# Side-chain requirements of a minibinder for a DUF3572 family protein

The site on this DUF3572 family protein posed a problem of mixed chemistry. Its helices presented aliphatic and aromatic side chains alongside charged ones, so a binder had to cover nonpolar surface while leaving the charges paired or solvated.

Target sequence: MIDSTGHRISAEQAEEIATQALVQMTSDPEQVGRFLATSGIGPEAIRTAAAEPGFLAGVLEFYMSDEALLLAFCENAGIRPTMIAAARHVLAKDLPNDA

Starting 78-residue minibinder: PSKEVEIMIKHIEIIIEKIKKGGNEEKGAIMEKVLKKIKKEDPEDKKNQDLLIFLLVIGAQLGDEEAIKELKEYLKNQ

Predicted complex (target, then binder):
């Protein structure tokens, strides 16, 4: 996968970026609550969401939907925001696609 | 803290150790630090309960079958 600047990101790099974002979210309990609520991770959906191949792409999508959160993560992790978009794209590429 | 919360904390401790042994030492250490903070504060507080659930979600995402099982049991009892 090539990001918007032409830099290639492997599936392994994309997974690591998304997992780092997932774990880093623990430092902000309000964001954790918001993620759980907006992602539909609740009683009925939790088995499906957490175990689905698209879960990590969803984590990055959560960050991308909130510019301040995204930029704070990127600054803290030393990762460019375009790399987040590229990682999400790589993680979404291999999903079972209904369209 | 309630019995359900105490049981969840015990299982999260086990999950963290599995994550560390499975090659995710740094991620496990972060989760452990968060859990210690929750235990010092009020684990019954809603934000801390959301954090406990989230720690289980991380464990489940990393493939820990006990995390998946504990999430299912916790959600059944709400």
């Amino acid at each position: 996968m090539i990001d918007s600047t032409g830099h290639r990101i492997s599936a392994e790099q994309a997974e690591e970026i998304a997992t780092q974002a997932l774990v880093q979210m623990t430092s902000d309990p309000e964001q954790v609550g918001r993620f759980l609520a907006t992602s539909g991770i609740g009683p009925e959906a939790i088995r499906t969401a957490a175990a689905e191949p698209g879960f990590l792409a969803g984590v990055l999508e959560f960050y991308m939907s909130d510019e301040a959160l995204l930029l704070a993560f990127c600054e803290n992790a030393g990762i460019r925001p375009t790399m987040i978009a590229a990682a999400r794209h790589v993680l979404a590429k291999d999903l079972p696609n209904d369209a | 803290p309630s019995k359900e919360v105490e049981i969840m904390i015990k299982h999260i401790e086990i999950i963290i150790e599995k994550i560390k042994k499975g090659g995710n030492e740094e991620k496990g250490a972060i989760m452990e630090k968060v859990l210690k903070k929750i235990k010092k504060e009020d684990p019954e507080d809603k934000k801390n309960q959301d954090l406990l659930i989230f720690l289980l979600v991380i464990g489940a995402q990393l493939g820990d079958e006990e995390a998946i099982k504990e999430l299912k049991e916790y959600l059944k009892n709400q």

All structures and binding outcomes described here were computed, and none was measured.

In the starting model, binder helix 3 laid F54 against target L22, M25, T26, V32 and F35, with binder I53, V57, I58 and Q61 extending the contact. Binder K27 and K47 formed salt bridges with target E16 and E30, respectively. Each step applied substitutions to the best design so far, called the working design, and was judged against it.

1. K27L+K39I+D42S ranked far lower than the starting design. Binder K27, on helix 2, had paired with target E16 and rested on T19 and V23, whereas the other two positions had no stable contact. Leucine cannot form that salt bridge, a plausible cost, although the variant could not be placed reliably on the target.

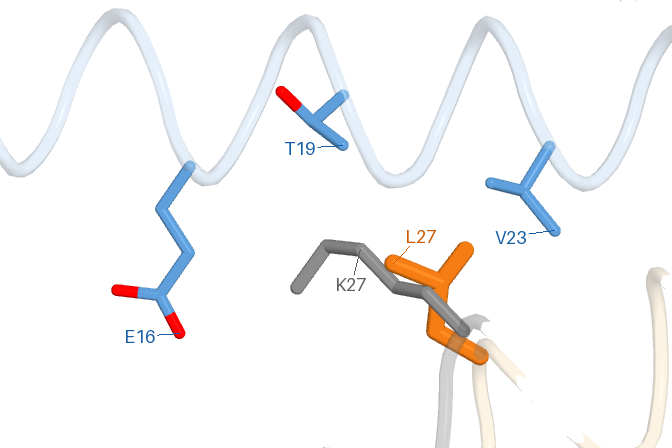
K27L is shown with the old side chain gray, the new one orange, and target E16, T19 and V23 blue. The close-ups each come from a single predicted structure, whose polar contacts are dashed; the text counts only contacts that most of the models share.

2. With K27L+Q61A, predicted affinity fell sharply. Besides removing the lysine, this truncated a glutamine that had reached target L22, F55 and L56. No dependable complex emerged, and either loss could have been responsible.

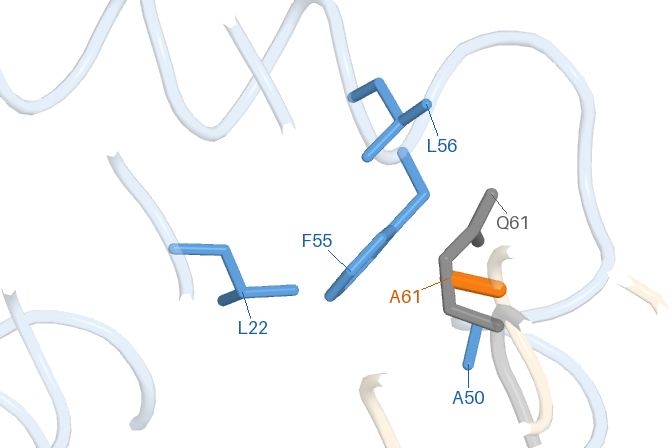
Q61A is shown with target L22, A50, F55 and L56.

3. K27L+F54K+Q61N was predicted to diminish binding greatly. The binding mode was uncertain, but F54K put a charge in place of a ring surrounded by target L22, M25, V32 and F35. Burying an unpaired charge is costly and probably compounded the other changes.

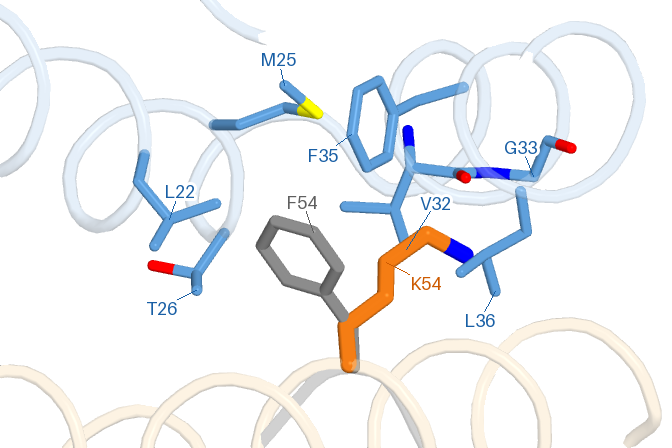
F54K is laid onto the earlier pose among target L22, M25, V32 and F35.

4. K47Y+K72M ranked higher and became the working design. Binder Y47 traded the salt bridge to target E30 for a hydrogen bond and packing against P29 and E30. Binder K72 had lain against target R47, while methionine only grazed P43 and I46. Elsewhere, binder I53 gained target L36 and P43, and binder L75 lost target I46. Neither substitution could be credited alone.

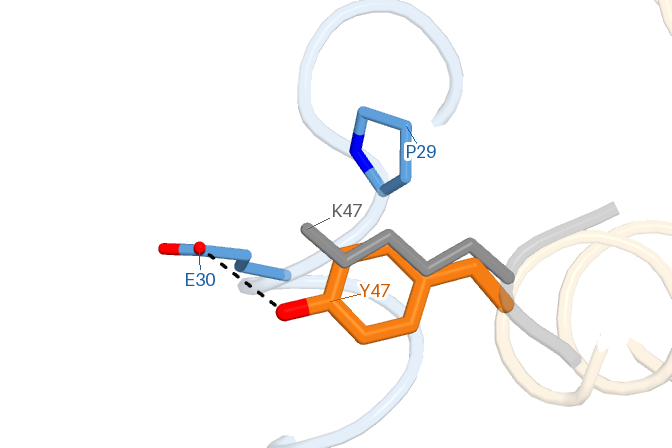
K47Y is shown beside target P29 and E30.

5. L55A+A60D+M72F was expected to reduce affinity severely. The replaced residues had only brushed the target, so lost contacts explained little, and no reliable arrangement was found. A carboxylate near target A50, or disturbed packing within the binder, may have contributed.

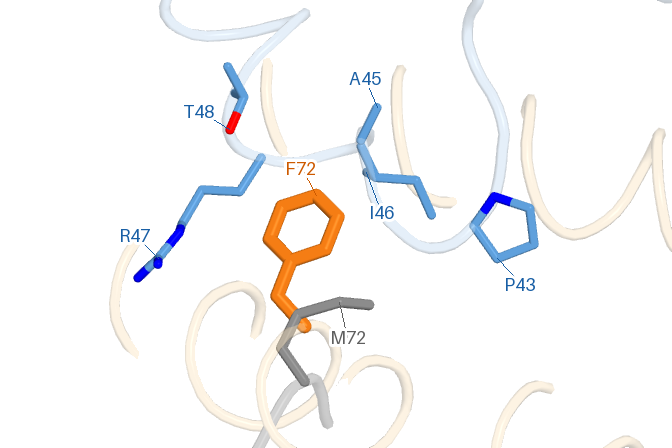
M72F is laid onto the earlier pose near target P43, I46 and R47.

6. E25K+Y47K+Q61S was predicted to bind far more tightly and was carried forward, retaining M72. Binder K47 recovered its salt bridge with target E30 while still touching P29, and binder K25 made no lasting contact. Serine kept only target F55 among the glutamine's partners, but binder I53, V57 and A60 gained target G42, A45 and A49, respectively. The smaller residue may have let helix 3 settle differently, although its effect was not isolated.

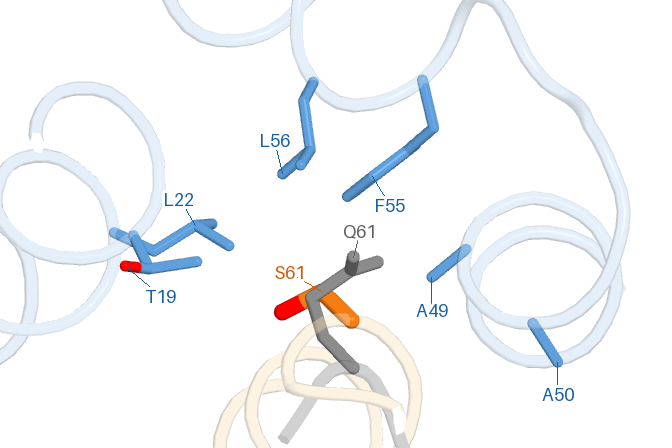
Q61S is shown with target L22, A49, F55 and L56.

7. Predicted affinity fell steeply with I53P+V57T+S61V. The binder shifted, and proline lost the isoleucine's contacts with target L36, G42 and I46. Binder T57 kept only target I46, although binder V61 added target L22. Proline probably distorted helix 3, while threonine brought a hydroxyl to a nonpolar patch.

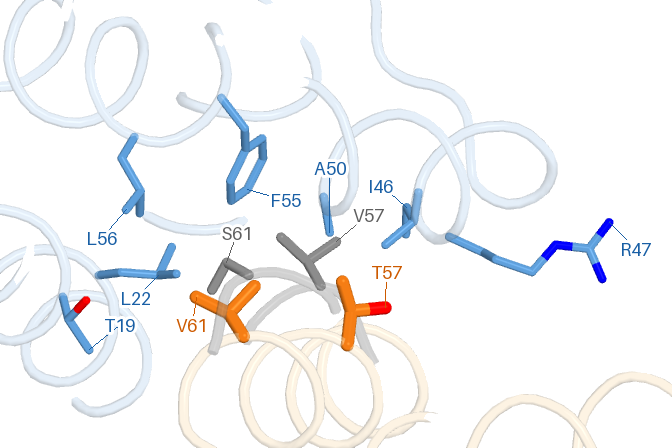
V57T and S61V are shown with target L22, I46 and F55.

8. K27L+I30E+V57I ranked far lower. It gave no trustworthy complex to inspect. Beyond forfeiting the salt bridge to target E16, it put an acid where binder I30 had covered target V23 and enlarged the valine facing target A45, I46 and F55. Any of these might have interfered.

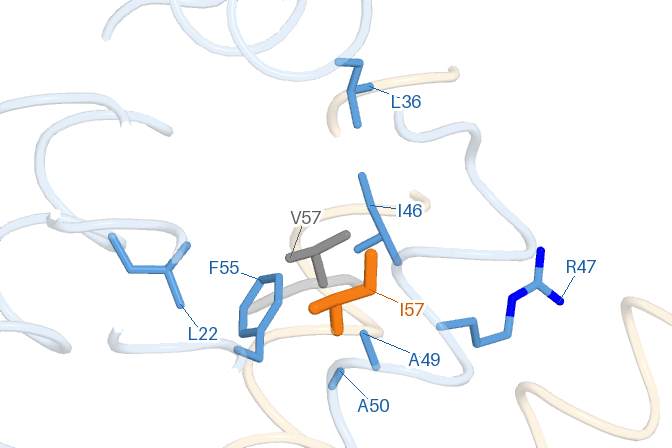
V57I is shown near target I46, A49 and F55.

9. F54Y+I58L was predicted to bind much more weakly. Both original residues had met target L22, and the variant's placement was unresolved. That an added hydroxyl and a relocated methyl branch together cost so much suggested a close steric fit in this region.

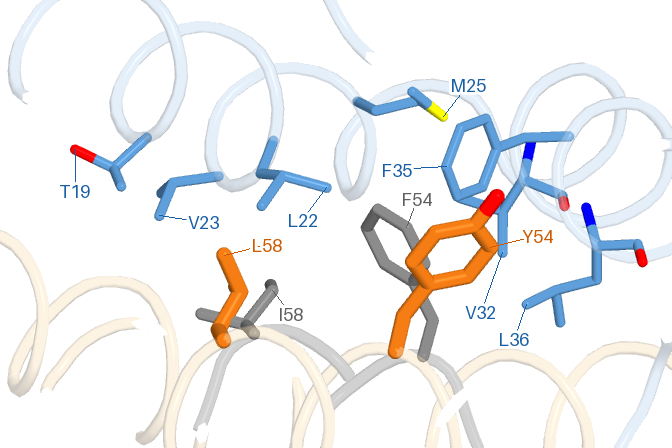
F54Y and I58L are laid onto the earlier pose beside target L22, V23 and F35.

10. V57F+L75S was expected to reduce affinity greatly. No clear binding mode remained. Phenylalanine may have overfilled the space beside target I46 and F55, while serine removed a helix 4 leucine that had covered target P43, I46 and R47.

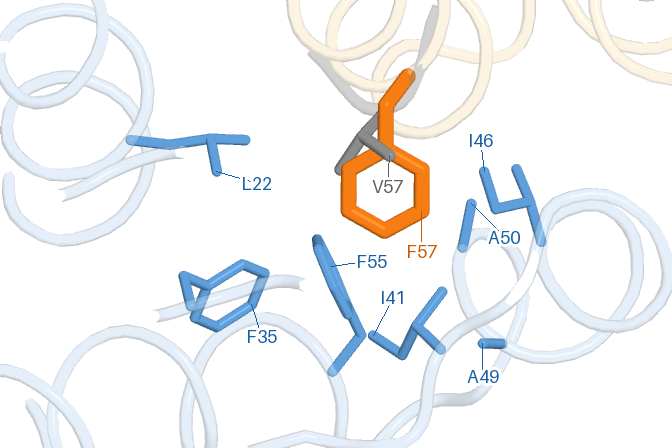
V57F is shown among target F35, I46 and F55.

11. For K27L+D50E, predicted affinity fell markedly. Binder D50 had touched target L36, and glutamate preserved its charge on a longer chain. The complex could not be modelled with confidence, but the recurring loss of the lysine opposite target E16 was again a likely contributor.

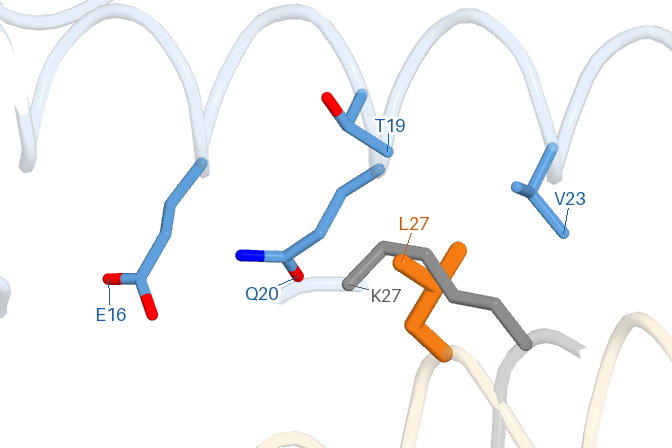
K27L is shown with target E16, T19, Q20 and V23.

12. I38K+F54K ranked far lower. Binder I38 had no persistent target contact, whereas binder F54 had spanned target L22, M25, T26, V32, F35 and L36. Losing the ring was the likelier cause, although no reliable structure confirmed this and I38K might have destabilized the binder.

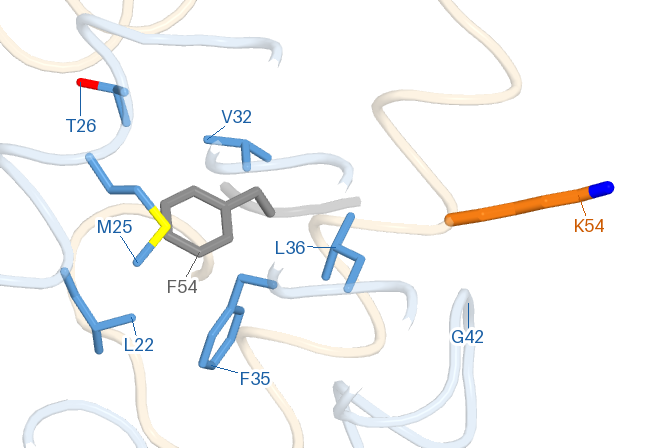
F54K is laid onto the earlier pose near target M25, V32, F35 and L36.

13. I30R+L56I+I58M was predicted to diminish binding substantially. Each new side chain kept its predecessor's partners, and binder M58 even added target T26. However, binder L51 lost target T26, and binder V57 lost target A45 and I46. Local contacts thus seemed to survive at the expense of neighbouring packing.

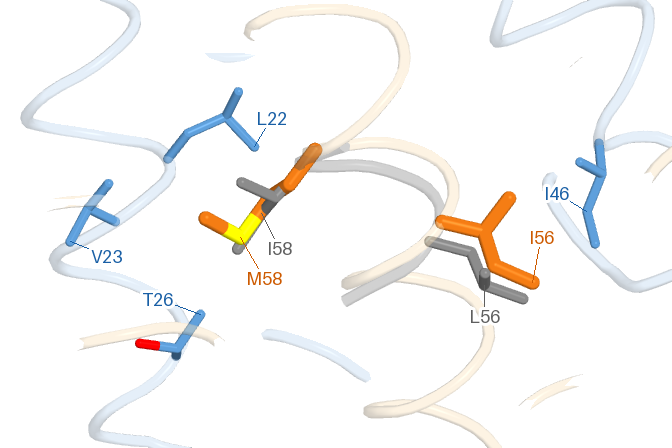
I58M and L56I are shown with target L22, V23, T26 and I46.

14. D50N+A60R was predicted to bind far more weakly. Binder A60 had sat against target A49 and A50, whereas arginine only skimmed A50, A51 and E52. The binder moved, its position 50 switching from target L36 to I46 and its I53 leaving target L36 and G42. Arginine was perhaps too bulky for this close approach.

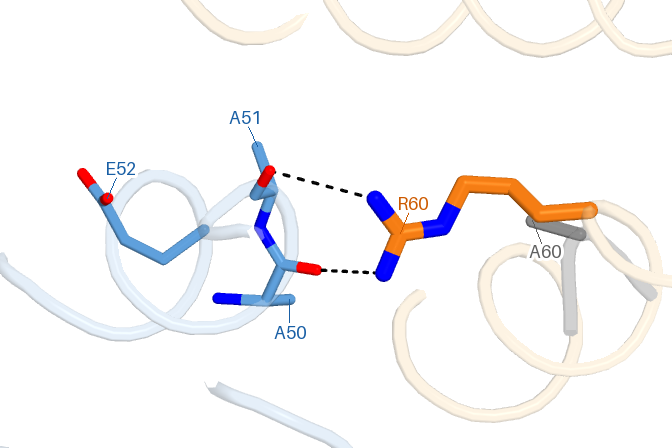
A60R is shown near target A50, A51 and E52, with the old binder laid onto the new pose.

15. K27R+V57P+I58G brought a large fall in predicted affinity. Arginine preserved the positive charge, but proline and glycine replaced residues that had covered target L22, V23, I46 and F55. Both also disfavor helices, which may explain why no well-defined complex was obtained.

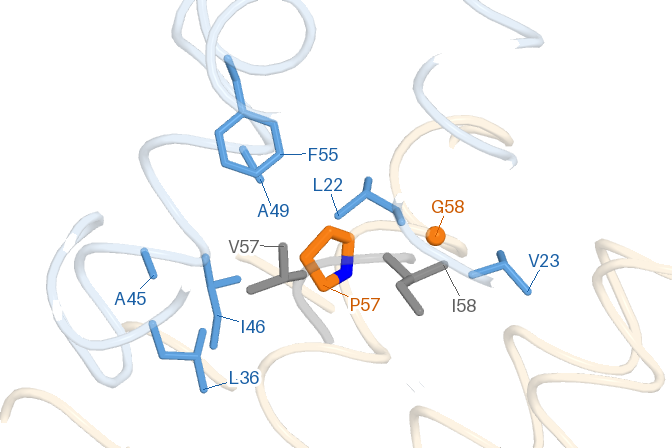
V57P and I58G are laid onto the earlier pose beside target L22, V23, I46 and F55.

16. L56M+V57S+L75W ranked much lower. All three original residues had pressed against target I46. Afterwards, binder M56 and S57 had no stable contact and W75 scarcely reached it, suggesting that uncovering this isoleucine was costly.

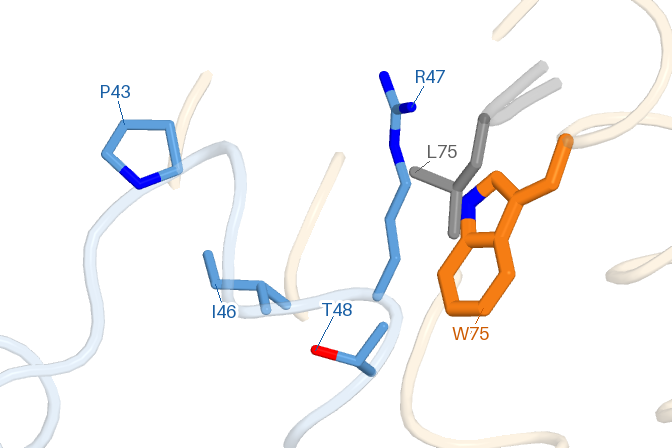
L75W is shown beside target P43, I46 and R47.

17. K27L+D50E+M72E was expected to reduce affinity sharply. It repeated step 11 with an added acid at a position only lightly touching target A50. Like every variant carrying K27L, it lacked a credible placement, leaving the role of M72E unknown.

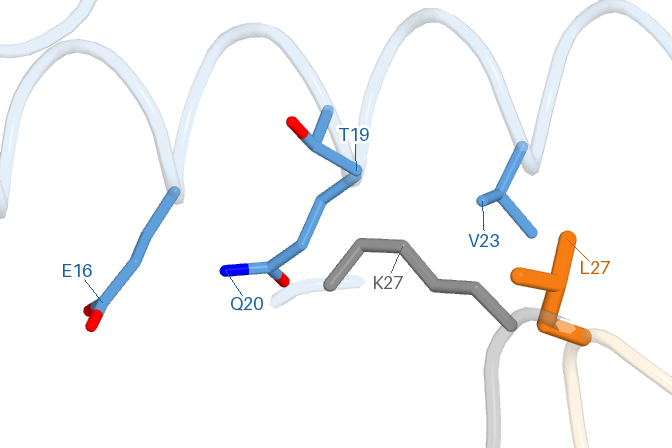
K27L is shown facing target E16, T19 and V23.

18. I30L+F54L+S61K was predicted to diminish binding strongly. Binder L30 kept target V23, and binder K61 exchanged target F55 for T19, L56 and a salt bridge with E15. Binder L54 reached target I46 and F55 but gave up M25, F35 and L36, while binder A60 lost target A49. The new ion pair apparently could not offset the altered packing.

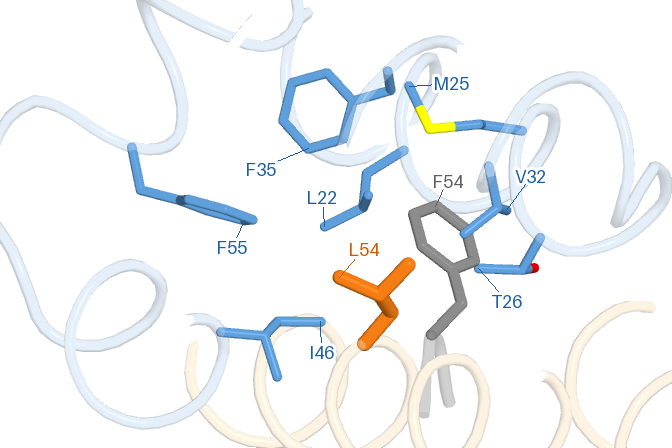
F54L is shown among target L22, M25, F35, I46 and F55.

The best design came from step 6. It differed from the start by E25K+Q61S+K72M, ranked far higher, and had a confidently predicted interface.

Final sequence: PSKEVEIMIKHIEIIIEKIKKGGNKEKGAIMEKVLKKIKKEDPEDKKNQDLLIFLLVIGASLGDEEAIKELMEYLKNQ

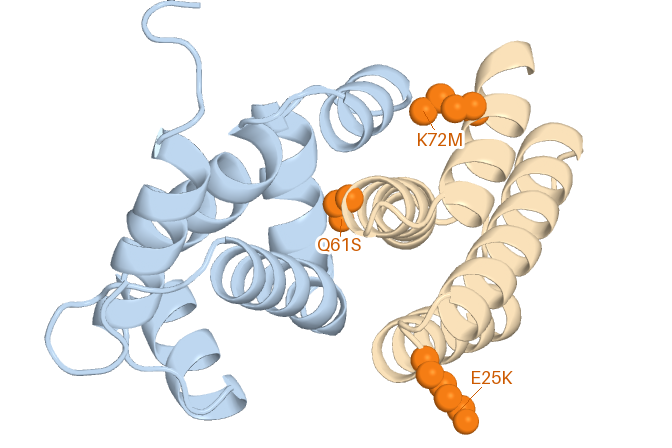
The final complex is shown with the target pale blue, the binder pale orange, and side chains that differ from the start as orange spheres.

Overall, the predictions favored an intact binder helix 3 with closely fitted nonpolar side chains. These were phenylalanine at 54 against target M25, V32 and F35, isoleucine at 58 against target L22 and V23, and binder I53, L56 and V57, helped by L75, around target I46. They also favored small residues at binder positions 60 and 61 (alanine and serine), and lysines at 27 and 47 opposite target E16 and E30. They disfavored charge at binder position 54, proline or glycine in helix 3, bulkier or polar replacements for binder V57, and charged replacements for binder A60. Because substitutions were always combined, each preference remained an inference.